Reading a minibinder interface, one side chain at a time

The surface this minibinder covers on immunity protein 10, from a Streptomyces polymorphic toxin system, is built from strands bearing aromatic and aliphatic side chains, loops with several acidic residues, and a short helical stretch.

The target sequence is: MSAETFLFRFVGGEFAALDVELFRRVVEPYVVAGDPDLGEVLLRAEDGGTAEVDVRGGGADDPAYLTVTHISRGAALDVVVRLAETLGAVVLPVGCPALLFREEQRRHLPSALRETALVVPPTGAAVGEAIARS

The 77-residue starting binder is: MDEILEEAIKLAEEVIRNAGEMTKKDVLDELYRRVHEAAKSMGLEKYTSKTFVEPLVYMAIVRFMVRKKDHSYFNLR

Here is the predicted structure of the unmutated complex.
Amino acid sequence: MSAETFLFRFVGGEFAALDVELFRRVVEPYVVAGDPDLGEVLLRAEDGGTAEVDVRGGGADDPAYLTVTHISRGAALDVVVRLAETLGAVVLPVGCPALLFREEQRRHLPSALRETALVVPPTGAAVGEAIARS
Amino acid sequence: MDEILEEAIKLAEEVIRNAGEMTKKDVLDELYRRVHEAAKSMGLEKYTSKTFVEPLVYMAIVRFMVRKKDHSYFNLR
């Protein structure tokens, strides 16, 4: 996967901050490069697959969100999906409808994204298949 | 967010359908500029920062492609 994937949290149709400390705890076992305190990490999963994760925003008026790039299929995608589920984020790959893990998340999306959003199981396989069909 | 996102979707359609020789980077840069200016003109301060304008542009491109069944953006260099 060479395109960016966004992990956003939405409340009431607006961006809401992700828990950056929880992000650091979830990714800590997988970090092989970068600086988690600066929000720039390269993750390596158990099968050797990788993902680059950056924290964006997090200032006074800028809710934090994640960008993920260069995601290997397999275990790296599983880590990214578990991270998104743990943080309460929706997954928004460029070129793909928003991917939700629970139908209850739909009402929090901006109106333009609600109709086309897809509810998928919170697994790398399901997310990977949804991206491929897009 | 709804107001600026709907405007961004309209702008994505305009830029992509008139892209001509533009690359994907050219389209993203032009959309960034237009969405940023639209947010400013609407008085939507929190949507004028780079942190928010960039994801709005990507969401707008995706929504344009799905809404209009037009994936020509991916054919750009």
């Amino acid at each position: 996967m060479s395109a960016e994937t966004f992990l956003f949290r939405f409340v009431g149709g607006e961006f809401a901050a992700l828990d950056v400390e929880l992000f650091r705890r979830v990714v800590e076992p997988y970090v092989v490069a970068g600086d988690p305190d600066l929000g720039e990490v390269l993750l390596r999963a158990e099968d050797g697959g990788t993902a680059e994760v950056d924290v964006r925003g997090g200032g006074a008026d800028d809710p934090a969100y994640l960008t993920v790039t260069h995601i290997s299929r397999g275990a790296a995608l599983d880590v990214v999906v578990r991270l998104a589920e743990t943080l309460g984020a929706v997954v928004l790959p460029v070129g793909c409808p928003a991917l939700l893990f629970r139908e209850e998340q739909r009402r929090h999306l901006p109106s333009a994204l609600r109709e086309t959003a897809l509810v998928v199981p919170p697994t790398g396989a399901a997310v990977g298949e949804a991206i491929a069909r897009s | 967010m709804d107001e600026i996102l709907e405007e961004a979707i309209k702008l994505a359609e305009e830029v992509i359908r008139n892209a001509g020789e533009m690359t994907k980077k050219d389209v993203l840069d032009e959309l960034y500029r237009r969405v940023h200016e639209a947010a400013k003109s609407m008085g939507l301060e929190k949507y004028t920062s780079k942190t928010f304008v960039e994801p709005l542009v990507y969401m707008a491109i995706v929504r344009f492609m799905v809404r209009k069944k037009d994936h020509s953006y991916f054919n750009l260099r």

All structures and outcomes here are computed by a model, and none has been measured. Each step makes one change to the parent, the best design so far.

What happens when P55A replaces a proline in the binder's third helix? The design ranks higher and becomes the parent. Ala55 lies against the target's Phe8, Phe15 and Tyr65, just as proline did, while nearby contacts rearrange. Alanine restores a backbone NH and probably suits the helix better.

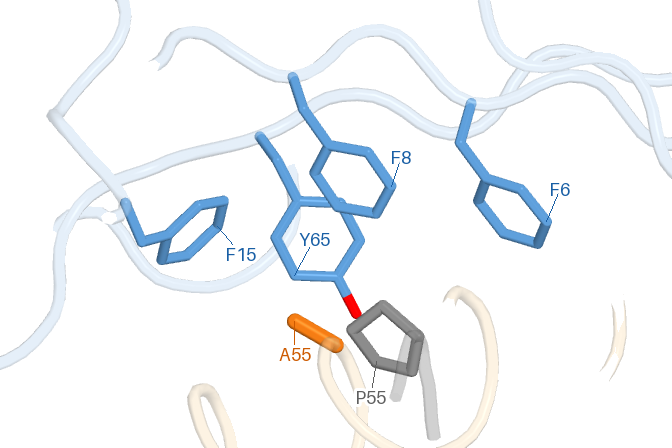
P55A beside target Phe6, Phe8, Phe15 and Tyr65, with the old side chain gray, the new one orange and target residues blue. Here and below, any dashes link polar atoms that lie close in one sampled model; some don't hold up in repeat predictions, and the text doesn't count them.

How does M59V, one turn along, fare? Predicted binding is stronger, and the change is kept. Met59 touched the target's Phe8 and Phe10, whereas Val59 nestles among Phe8, Phe15 and Leu113. The binder's Leu56 also reaches Phe15, suggesting that the compact valine lets the helix settle onto this hydrophobic patch.

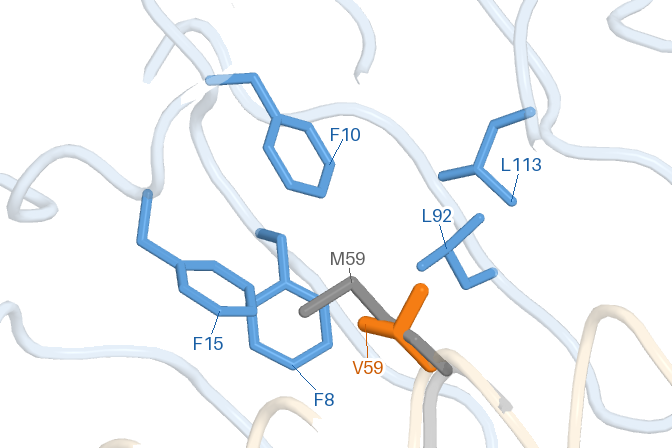
M59V among target Phe8, Phe10, Phe15, Leu92 and Leu113.

What does Y73K do in the fourth helix? The ranking hardly moves, so the parent stays. Neither tyrosine nor lysine holds a steady contact with the target here, which may be why such different side chains are interchangeable.

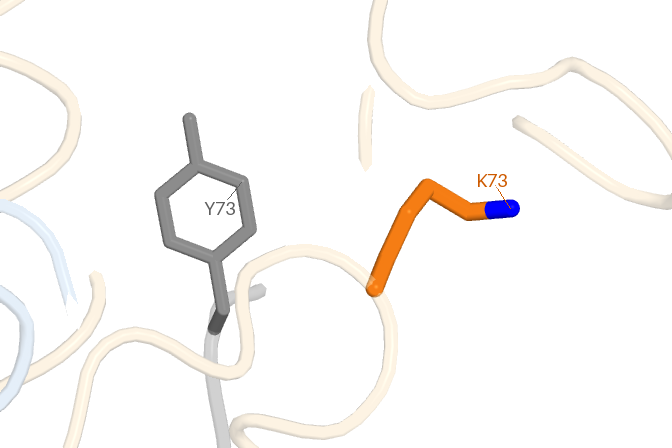
Y73K, with the old binder laid onto the new pose and no target residue close enough to draw.

What comes of adding a hydroxyl in the third helix with F52Y? Predicted binding is about the same, and the change is dropped. Both rings rest against the target's Phe15 and Pro63, and the hydroxyl finds no hydrogen-bond partner across the interface.

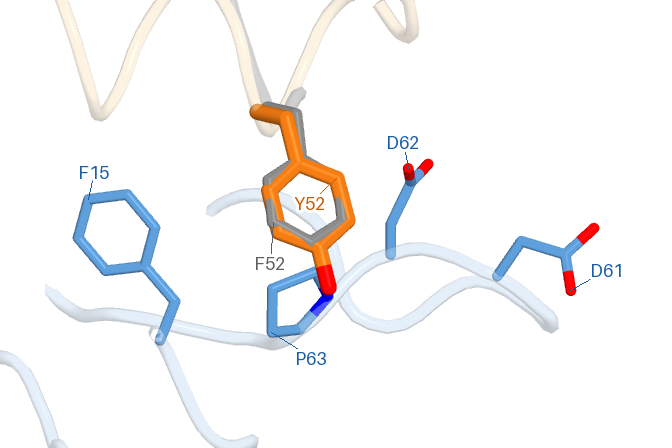
F52Y near target Phe15, Asp61, Asp62 and Pro63.

How does the neighbouring position respond to T51D? The variant is predicted to bind far worse and is discarded. Thr51 touched the target's Gly57 and hydrogen-bonded to its Asp62. The model cannot place the variant reliably, but repulsion between the new carboxylate and Asp62 is a plausible cause.

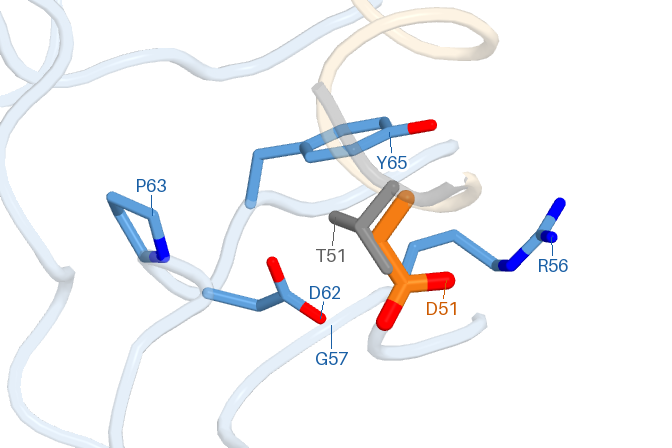
T51D laid onto the earlier pose, near target Arg56, Gly57, Asp62 and Tyr65.

What if F52T exchanges the ring for a small polar side chain? The modelled interaction gets stronger, making this the parent. Thr52 keeps the contact with target Phe15 and gives up Pro63, while the binder's Thr51 and Val59 gain contacts with target Arg56 and Leu92, respectively. Since phenylalanine and tyrosine ranked alike, a bulky ring may hinder the seating of this end of the helix.

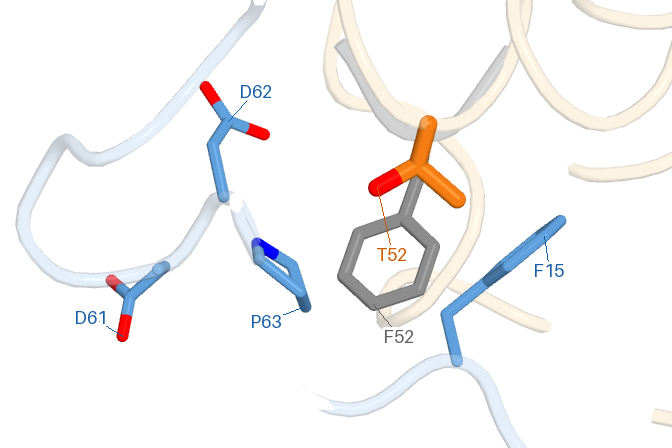
F52T near target Phe15, Asp61, Asp62 and Pro63.

What is the effect of M1K at the binder's amino terminus? It ranks far lower, and methionine stays. Met1 lies among the target's Phe10, Glu14, Phe15 and Pro110, with a backbone hydrogen bond to Glu14. No dependable pose emerges with lysine, whose charge probably fits poorly in this largely nonpolar niche.

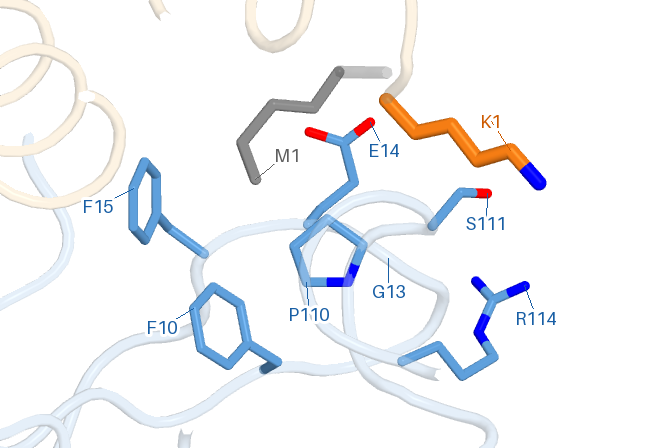
M1K laid onto the earlier pose, near target Phe10, Glu14, Phe15, Pro110 and Arg114.

Where does I9L, a swap of isomers in the first helix, leave the design? It is inferior by the score, so isoleucine remains. Ile9 only grazes the target's Ala112, and Leu9 makes no lasting contact. Elsewhere, binder Val59 loses target Leu92, but hydrogen bonds to target Asp62 appear. These contacts do not clearly explain the result.

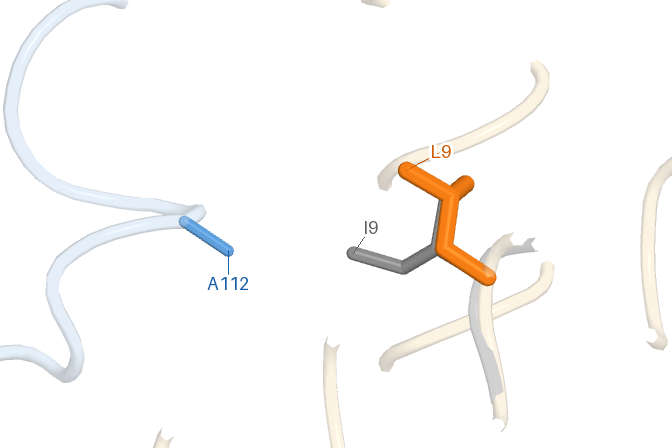
I9L beside target Ala112.

How does F74L play out in the fourth helix? The variant is predicted to bind better and takes over as parent. Phe74 touched the target's Val94 and Gly95, while Leu74 touches only Val94. Leucine may fit this loop more comfortably, though no new contact accounts for the gain.

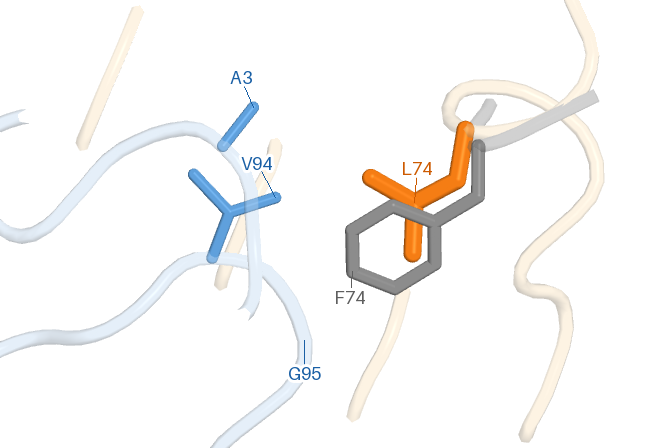
F74L near target Ala3, Val94 and Gly95.

What happens when T51K introduces a positive charge? The design ranks about level with the parent, which is retained. Lys51 still touches the target's Gly57 and Asp62, and binder Thr52 gains hydrogen bonds to Asp62. However, lysine loses threonine's packing against target Arg56 and Tyr65 and brings a like charge near that arginine. These effects may cancel, and the acidic loop seems to accept a positive neighbour more readily than a negative one.

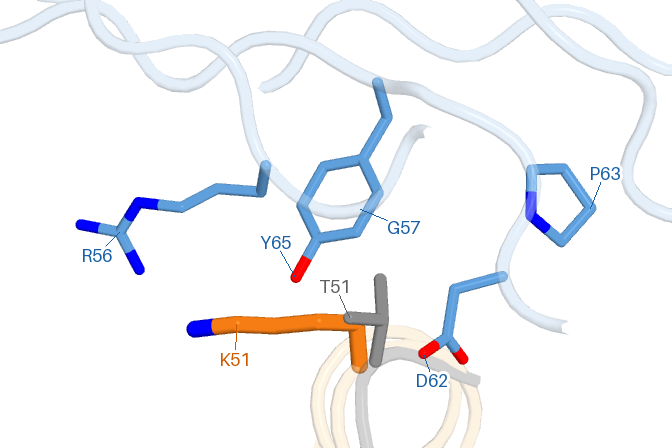
T51K among target Arg56, Gly57, Asp62 and Tyr65.

What follows from D2Q at the start of the first helix? Predicted binding is far weaker, and the change is rejected. Asp2 hydrogen-bonds to both the backbone and the side chain of the target's Ser111. The variant's pose is uncertain, but the longer, neutral glutamine probably cannot reproduce that arrangement.

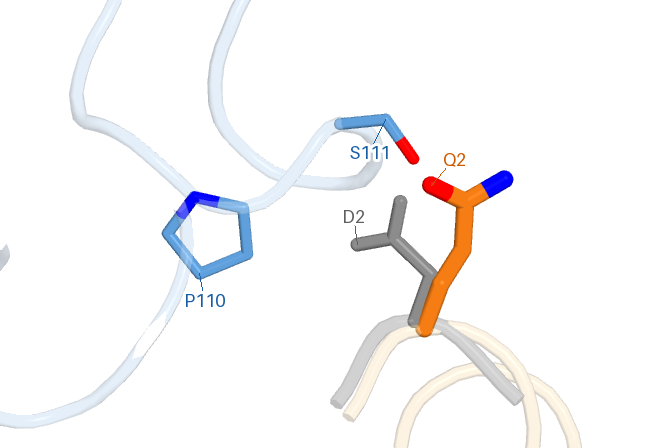
D2Q beside target Pro110 and Ser111.

How does M1K fare now that the parent carries Leu74? The modelled interaction gets much weaker, so Met1 is kept. As before, the model finds no reliable placement, consistent with a need for methionine's nonpolar contact with the target's Phe10, Phe15 and Pro110.

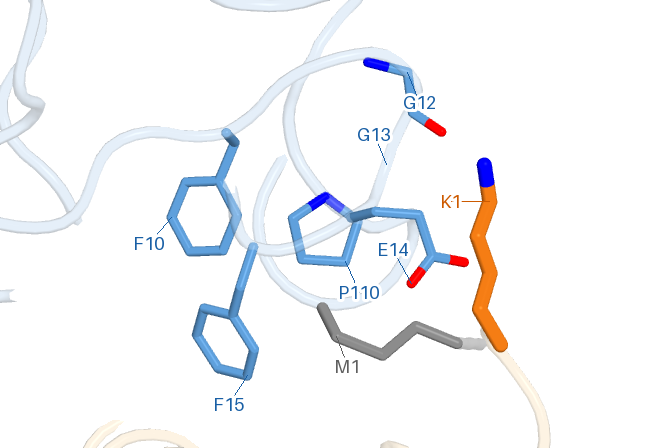
M1K laid onto the earlier pose, near target Phe10, Gly12, Glu14, Phe15 and Pro110.

What does Y47R do in the loop before the third helix? It ranks lower and is set aside. Tyr47 both hydrogen-bonds to the target's Glu14 and leans against it, whereas Arg47 forms a salt bridge without that packing. The binder's Lys46 is already placed to pair with Glu14, so another positive charge may not repay the loss of the ring.

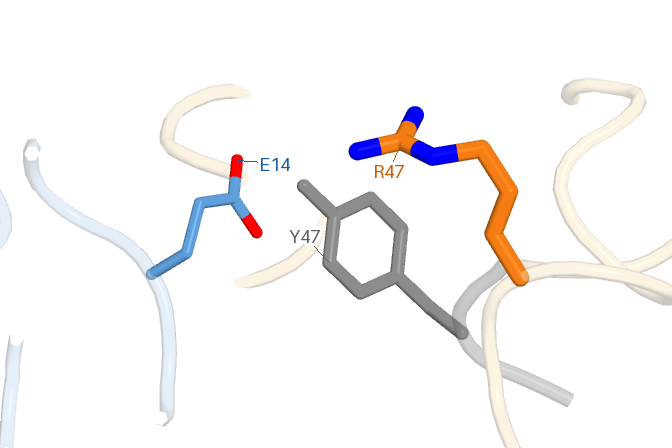
Y47R beside target Glu14, with the old binder laid onto the new pose.

What results when R63A shortens a side chain in the third helix? The variant is superior by the score and becomes the parent. Arg63 touched the target's Ala112 and Leu113 and hydrogen-bonded to the Ala112 backbone, while Ala63 merely brushes both. Lost contacts do not explain a gain, but holding a long, charged side chain there may have cost more than it returned.

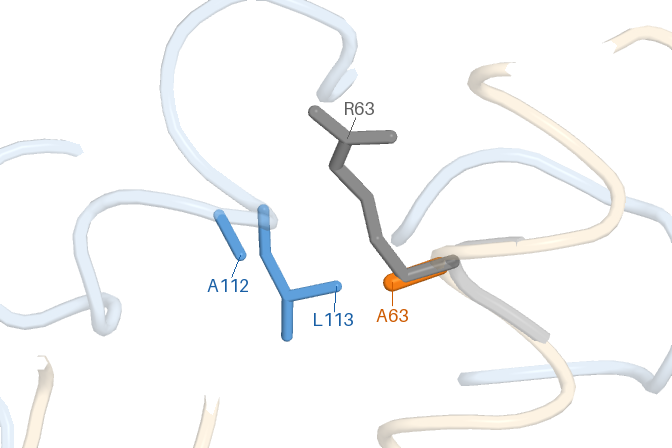
R63A beside target Ala112 and Leu113.

How does the aromatic patch respond to A55E? Predicted binding is essentially unchanged, and alanine stays. Glu55 meets the same target residues, Phe8, Phe15 and Tyr65. This tolerance suggests that the earlier gain at this position came from removing proline more than from alanine's small size.

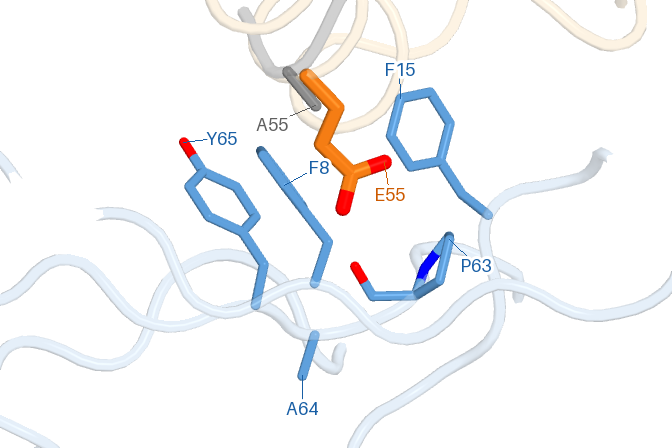
A55E among target Phe8, Phe15, Pro63 and Tyr65.

What about A63Q? It ranks about the same and is not adopted. Where alanine scarcely reached the target, Gln63 rests on Leu113 and hydrogen-bonds to Thr116 and the Ala112 backbone. The new bonds may only offset the cost of ordering glutamine and stripping away its water.

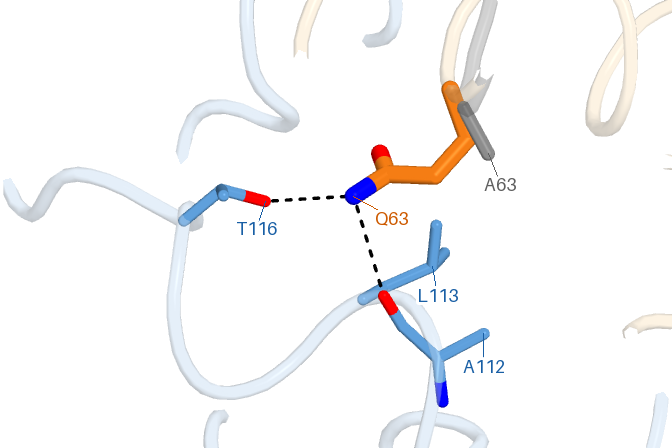
A63Q near target Ala112, Leu113 and Thr116.

What happens when R67M removes a charge one turn further on? The modelled interaction holds steady, and the parent stands. Arginine and methionine both just skim the target's Ala112, so this position probably contributes little.

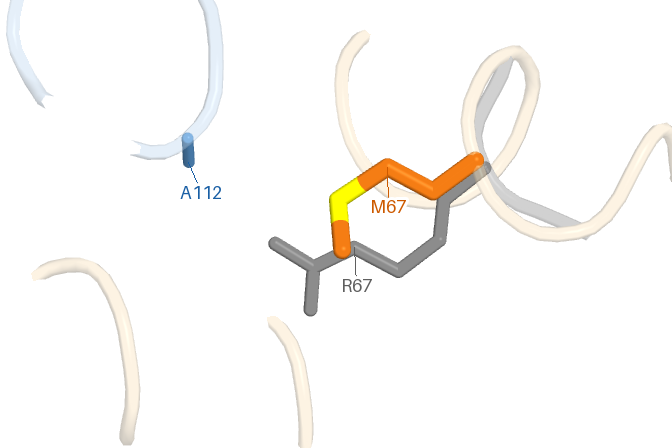
R67M beside target Ala112.

Where does A63S rank? It is roughly even with the parent, so alanine remains. Serine, like alanine, makes only glancing contact with the target's Ala112 and Leu113. With alanine, glutamine and serine performing alike, the benefit here seems to lie in the absence of arginine.

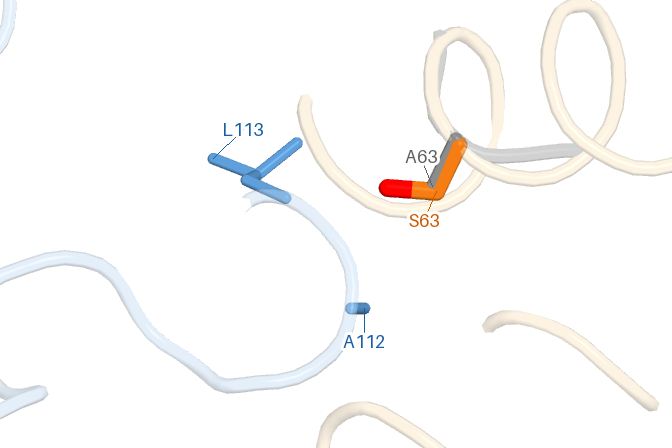
A63S beside target Ala112 and Leu113.

The best design combines F52T, P55A, M59V, R63A and F74L. It ranks far higher than the start, and its interface is predicted with confidence.

Its sequence is: MDEILEEAIKLAEEVIRNAGEMTKKDVLDELYRRVHEAAKSMGLEKYTSKTTVEALVYVAIVAFMVRKKDHSYLNLR

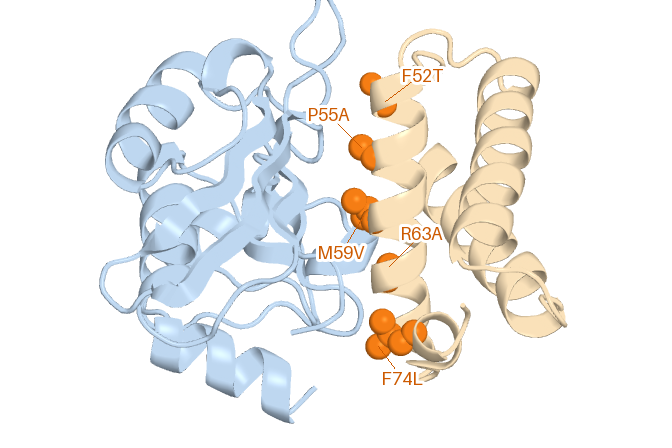
The whole final complex, with the target pale blue, the binder pale orange and the side chains that differ from the start as orange spheres.

What, then, does this target want from a binder? The predictions favor a helix laid across its Phe8, Phe15 and Tyr65, with threonine over an aromatic ring at binder position 52, alanine or glutamate over proline at 55, and a compact hydrophobic valine at 59. They also favor a neutral residue over arginine at 63, and leucine over phenylalanine at 74, against target Val94.

Around that core, they favor keeping the binder's Met1 in its nonpolar niche, Asp2 bonded to target Ser111, Tyr47 against target Glu14, and isoleucine at 9. Position 51 accepts threonine or lysine. The changes most worth avoiding, given their large predicted losses, are lysine at 1, glutamine at 2 and aspartate at 51, beside the target's Asp62.